Client: A tyrosine in a loop catches my eye on this target, Gibberellin-regulated protein 7 from Arabidopsis thaliana. What should a minibinder offer the surface around it?

The target sequence is: TISDAFGSGAVAPAPQSKDGPALEKWCGQKCEGRCKEAGMKDRCLKYCGICCKDCQCVPSGTYGNKHECACYRDKLSSKGTPKCP

The starting binder, 93 residues long, is: MTRLEELKTSKKVLKKLLKKLKKGKVPLKVWEMAENQLDSKQMHELWDFTTENFVDPDDEGDSIGVSEEDKQKLYIKIFKARIKQLEEEIAAQ

Here is the predicted structure of the unmutated complex.
């Protein structure tokens, strides 16, 4: 059994944290919204998901606002263009 | 600034960029400038184009790189479409 080092029985009501399965679910939801306007939706979802899992962040809106997520903003393809939608 | 003034300013910026693109000059920050002037569908079209033509080991059907001429044509096409959208919205004021 896992012992609680502080002895408290209260657990913060935080939503699924950004680790493991919770992160994958959260990223899926964020990326579905991000890729709403995409022409190639499957490809958008693929790269948004990769970037989201790495950065634990997706900028708001269907495009732009990348200042909200520096990690997401700064990922580049091998050709030096933005990797993340 | 009024909505009409915003639309006219955006049109001026795009026409200036379009003129440079037709001369074969592409500003170093074309992507940043495009994000400020294009709608989300147009930005996704640019992103789709760049990812479709890059080699990526995670992609089935990796593609060959895109020529500078093809990039220029795509930017010109998209900027012209946006200018037309703005002209229609201005006329609807």
């Amino acid at each position: 059994t896992i012992s609680d080092a502080f002895g408290s029985g209260a657990v913060a009501p935080a939503p699924q944290s950004k680790d493991g399965p919770a992160l994958e679910k959260w990223c899926g939801q964020k990326c579905e919204g991000r890729c709403k306007e995409a022409g190639m939706k499957d490809r958008c979802l693929k790269y948004c998901g990769i970037c989201c899992k790495d950065c634990q962040c997706v900028p708001s809106g269907t495009y732009g606002n990348k200042h909200e997520c520096a990690c997401y903003r700064d990922k580049l393809s091998s050709k030096g263009t933005p990797k993340c939608p | 600034m009024t909505r009409l003034e915003e639309l006219k300013t955006s049109k001026k910026v795009l026409k200036k960029l379009l003129k440079k693109l037709k001369k074969g000059k592409v500003p170093l920050k074309v992507w940043e400038m495009a994000e400020n002037q294009l709608d989300s569908k147009q930005m996704h079209e640019l992103w789709d184009f760049t990812t479709e033509n890059f080699v990526d080991p995670d992609d089935e059907g990796d593609s060959i790189g895109v020529s500078e001429e093809d990039k220029q044509k795509l930017y010109i096409k998209i900027f012209k479409a946006r200018i037309k959208q703005l002209e229609e919205e201005i006329a609807a004021q």

Consultant: Everything I say about binding, structures and outcomes alike, is computed rather than measured. The starting design has no reliable predicted placement on the target. It serves as the initial running best, the design on which each variant is built and against which it is judged.

Client: What does E60K do, in a binder loop?

Consultant: It is predicted to be neutral, and is not kept. The charge flips from negative to positive, but the binder still has no dependable placement.

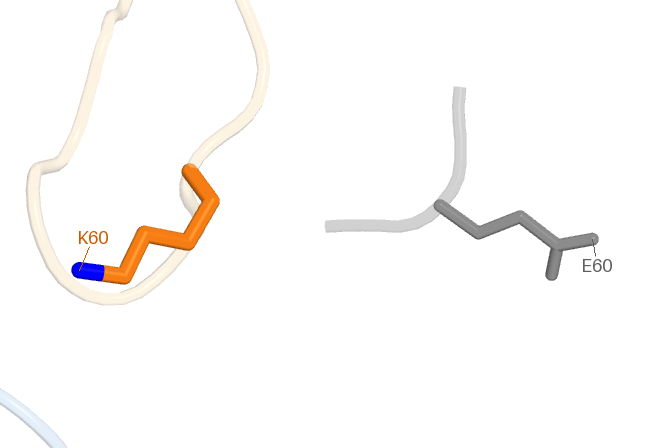
E60K, with the old binder overlaid on the new pose, the old side chain gray and the new one orange; target residues, blue in close-ups, are too distant to appear. Each close-up shows one of several predicted models, with close polar atoms joined by dashes; only those that persist from model to model count as bonds in the text.

Client: And H44L, W47V and T51Q, in the binder's third helix?

Consultant: That variant ranks worse. Two aromatic rings give way to aliphatic groups, and threonine to a longer amide. With neither design reliably docked, no contact explains the drop.

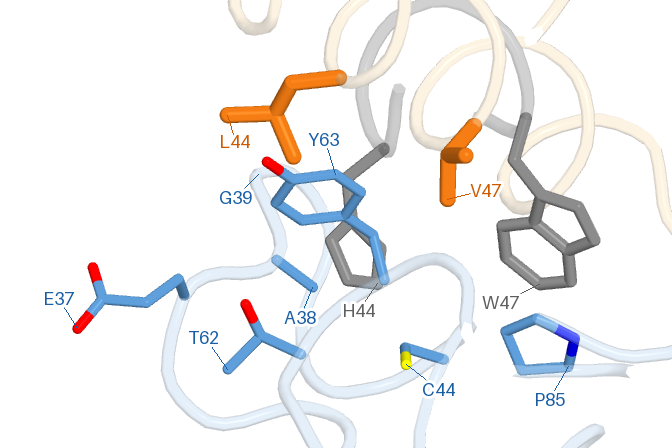
W47V and H44L, with target residues including A38, C44, Y63 and P85.

Client: What about W47Y with T51D?

Consultant: Computed binding goes down. Binder position 47 stays aromatic but shrinks, while 51 gains a negative charge. Either edit could be responsible.

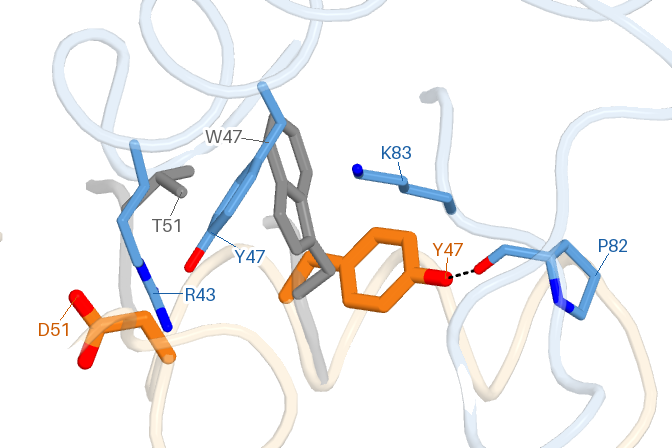
W47Y and T51D, with the old binder overlaid on the new pose, beside target R43, Y47, P82 and K83.

Client: Suppose that helix takes S40T, H44W and F54Y.

Consultant: The combination is predicted to be deleterious. All three side chains grow, but the placement is too uncertain to show whether crowding is the cause.

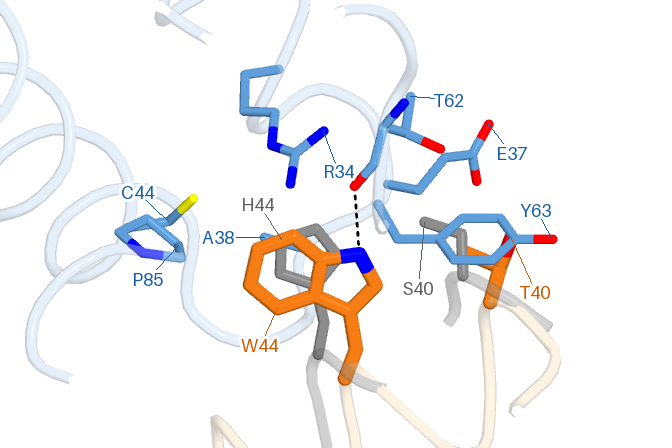
H44W and S40T, with target residues including R34, E37, T62 and Y63.

Client: How does K41H fare alone, also in the third helix?

Consultant: It ranks about the same and is set aside. Trading a flexible, positive lysine for a mostly uncharged ring leaves the docking unresolved.

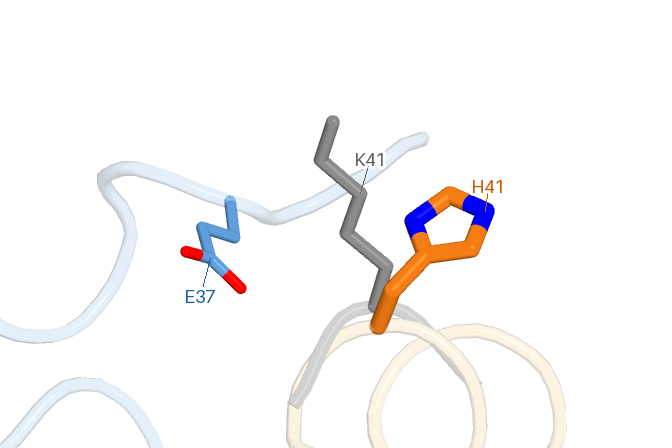
K41H beside target E37.

Client: And a larger ring there, K41Y?

Consultant: Computed binding goes down slightly. Histidine also gives up most of the charge with no evident cost, so charge loss alone seems a poor explanation.

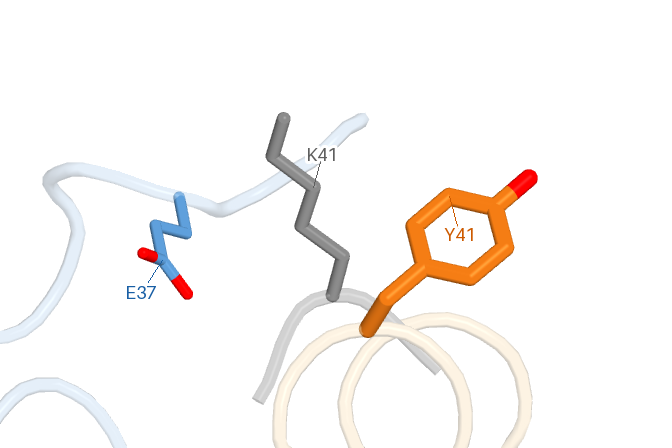
K41Y beside target E37.

Client: What happens with W31I, in the binder's second helix?

Consultant: It ranks worse. A broad indole becomes a smaller, branched side chain. That may remove useful packing, though there are no trustworthy contacts to confirm it.

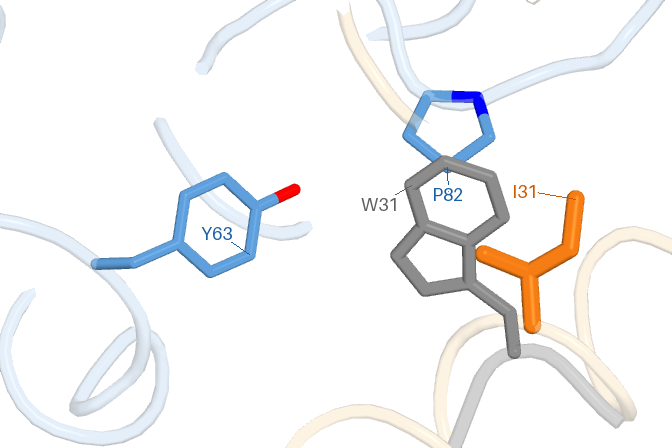
W31I with target Y63 and P82.

Client: Back in the binder loop, what about D59Q?

Consultant: The edit is predicted to be neutral. A longer, uncharged amide replaces the acid without settling the binder on the target, so the start remains the running best.

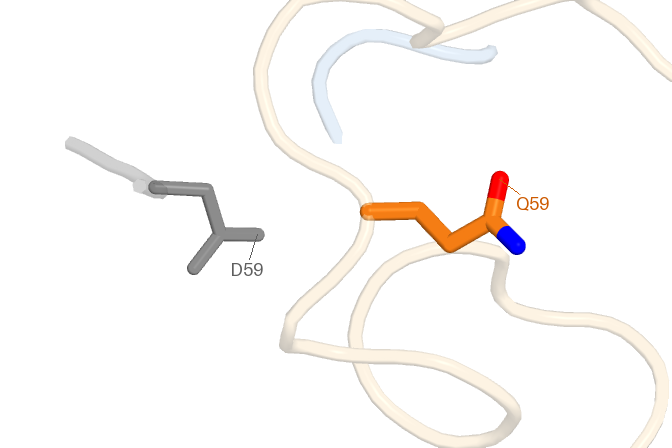
D59Q, with the old binder overlaid on the new pose and no target residue near enough to draw.

Client: And D48E in the third helix, with P57E in the loop?

Consultant: Computed binding is essentially unchanged, and neither edit is kept. One lengthens an acid; the other replaces rigid proline with a flexible acid. The placement stays uncertain.

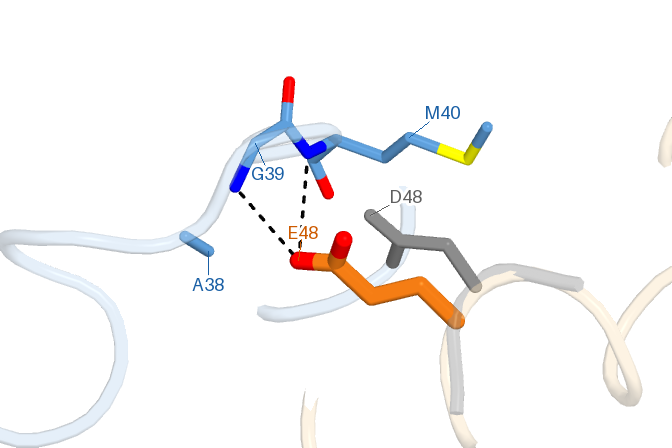
D48E with target A38, G39 and M40.

Client: How about W31A, W47T and F54Y together?

Consultant: This variant ranks worse. Removing two tryptophans sacrifices much nonpolar surface, a plausible cost, but it cannot be separated from the hydroxyl added at binder position 54.

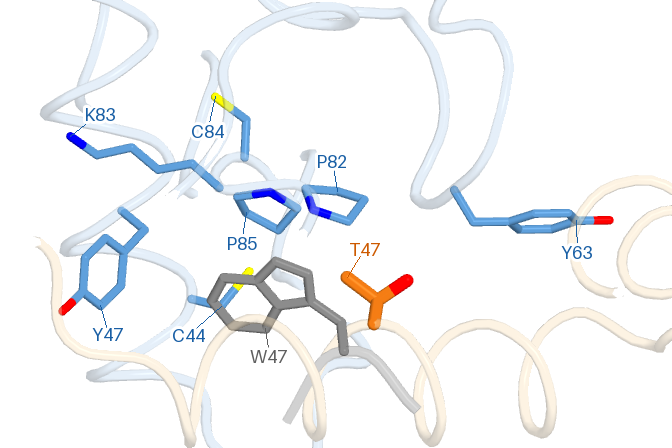
W47T, with target residues including C44, Y47, P82 and P85.

Client: What does S40L with W47V do?

Consultant: It is predicted to be deleterious, again without reliable contacts. Every variant replacing binder W47 has lost ground, which suggests the indole matters, although each carries other edits too.

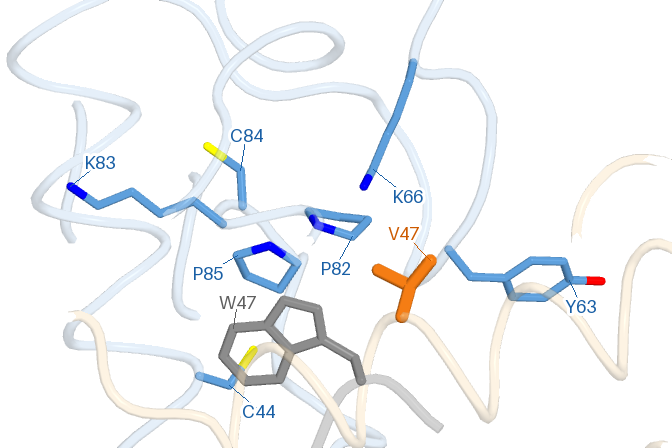
W47V, with target residues including C44, Y63, K83 and P85.

Client: And H44F with E52V, both in the third helix?

Consultant: Computed binding goes down. Both positions become more hydrophobic, and valine removes a charge while suiting a helix less well. The uncertain docking cannot tell us which matters.

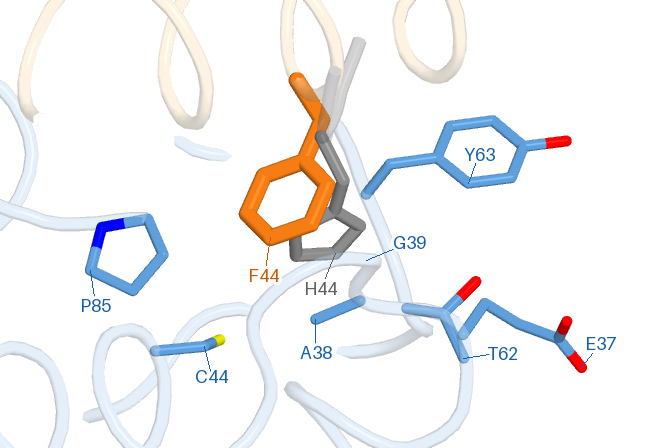
H44F, with target residues including A38, G39, C44 and Y63.

Client: What about a small amide at binder position 41, K41N?

Consultant: It ranks worse. Asparagine is a poorer helix former than lysine, which might contribute, but no dependable contacts explain the differences among the edits here.

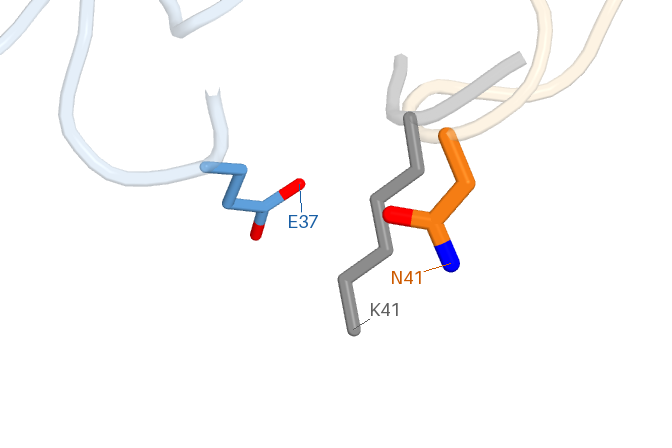
K41N beside target E37.

Client: And F54V, near the end of that helix?

Consultant: It probably ranks worse, though that call is uncertain. Valine offers less packing surface than phenylalanine, but I cannot point to a lost contact. The start is still the running best.

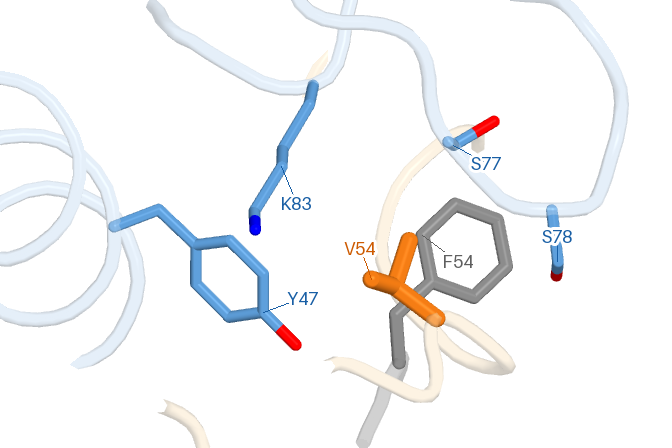
F54V, with the old binder overlaid on the new pose, beside target Y47, S77, S78 and K83.

Client: What does H44Q do alone?

Consultant: Computed binding goes up sharply, and this becomes the running best. The binder now has a credible placement, with its Q44 resting against target A38 and Y63, the loop tyrosine you noticed. A flexible polar amide may fit between those target loops more easily than histidine in this particular sequence, but that is an inference.

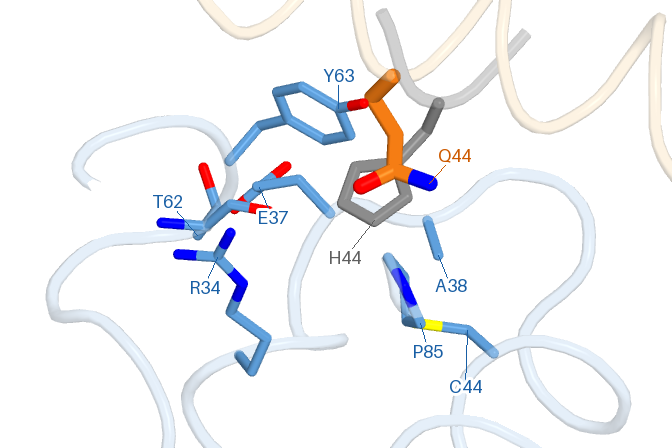
H44Q, with target residues including E37, A38, T62 and Y63.

Client: With Q44 carried forward, what about V55T and P57Q, where the third helix meets the loop?

Consultant: The pair is predicted to be strongly deleterious and is dropped. In the running best, binder V55 lies against target S77 and makes a backbone hydrogen bond to target R43, while binder P57 makes one to target K46. After the edits, the reliable placement is gone. Nonpolar valine and rigid proline may hold this stretch in shape, but their roles are not separated.

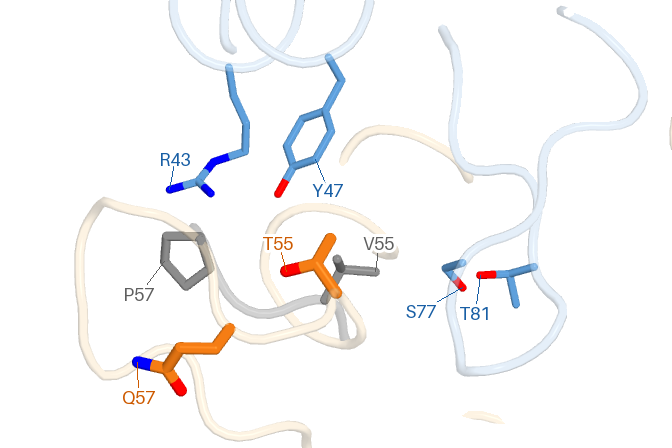
V55T and P57Q with target R43, Y47, S77 and T81.

Client: And D58Y with D62Q, further along the loop?

Consultant: That variant ranks about the same and is not kept. Binder position 58 only grazes target K46, adding Y47 as tyrosine. Position 62 skims target L76, S77 and S78, adding K83 as glutamine. Such marginal contacts may explain the indifference. Elsewhere, changes run both ways: target R43, for example, gains packing but loses hydrogen bonds to the binder backbone.

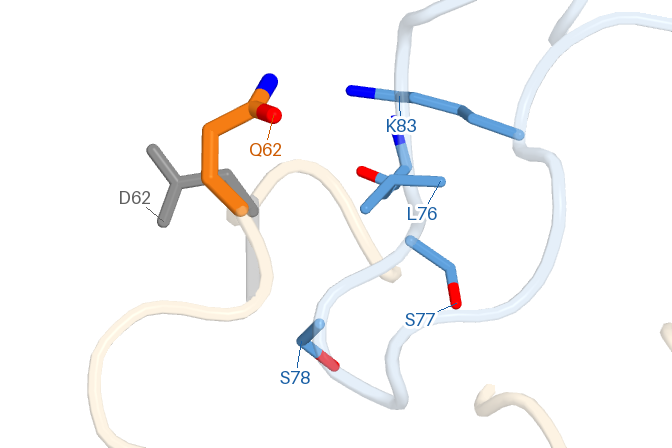
D62Q with target L76, S77, S78 and K83.

Client: What about Q44H, restoring histidine, with Y75F in the binder's fourth helix?

Consultant: It ranks far better and becomes the running best. Binder H44 keeps glutamine's contacts with target A38 and Y63, adds E37, and hydrogen-bonds to the target backbone at R34 and T62. Nearby, binder S40 gains a hydrogen bond to target T62. Losing the hydroxyl at binder position 75 removes a hydrogen bond to the backbone of target G80, but the ring stays against T81 and now reaches P82.

This design differs from the start only by Y75F, so that edit accounts for the gain over the start. A plain nonpolar ring may suit this target loop better. Whether histidine beats glutamine alongside F75 is untested.

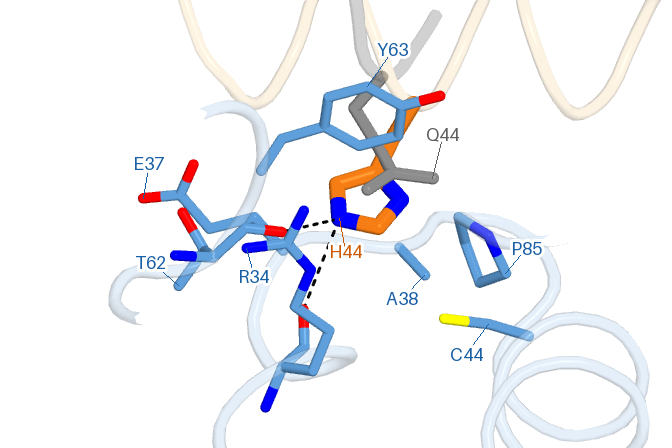
Q44H, with target residues including R34, E37, A38, T62 and Y63.

Client: On that design, what do S40R, H44F and D59T do?

Consultant: Computed binding goes up slightly, and all three are kept. Binder R40 gives up serine's hydrogen bond to target T62 and lies along E37 and Y63. Binder F44 loses histidine's hydrogen bonds and nestles against target A38, G39, M40 and C44, a largely nonpolar patch suited to a phenyl ring. Binder T59 leaves aspartate's partners, target S77 and S78, for K46, Y47 and I50, with a backbone hydrogen bond to K83.

Salt bridges also appear from binder E52 to target R43, and from binder D56 to target R43 and K46, while target Y63 loses some packing. No single edit can take the credit. H44F ranks worse alongside E52V on the starting design, so its context may matter.

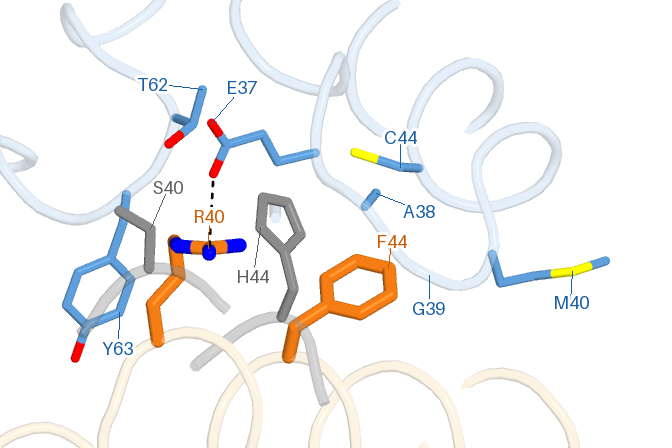
H44F and S40R, with target residues including E37, A38, M40, C44 and Y63.

Client: Which design is best overall?

Consultant: That one, which ranks far better than the start and has a confidently predicted interface. It carries S40R, H44F, D59T and Y75F, and reads: MTRLEELKTSKKVLKKLLKKLKKGKVPLKVWEMAENQLDRKQMFELWDFTTENFVDPDTEGDSIGVSEEDKQKLFIKIFKARIKQLEEEIAAQ

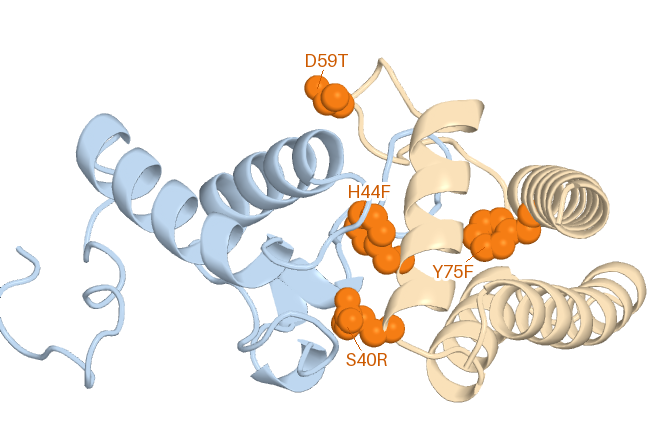
The whole final complex, with the target pale blue, the binder pale orange and side chains that differ from the start as orange spheres.

Client: So what does this target want from a binder?

Consultant: The predictions favor nonpolar packing on the target's C-terminal loop. Phenylalanine at binder position 75, against target T81, has the clearest support, while binder L28 and W31 cover target P82. Binder W47 spans the target helix and that loop, hydrogen-bonding to the backbone at P82 and K83.

Binder position 44 sits against target A38, where glutamine, histidine and phenylalanine each serve in a suitable background. Long side chains at binder positions 40 and 43 lie against target Y63. The modelled interface also favors acids at binder positions 48, 52 and 56, facing target R43 and, for D56, K46.

The predictions argue against shrinking binder W31 and probably F54. On the evidence of combined edits, they also disfavor replacing binder W47, or swapping V55 and P57 together for polar residues.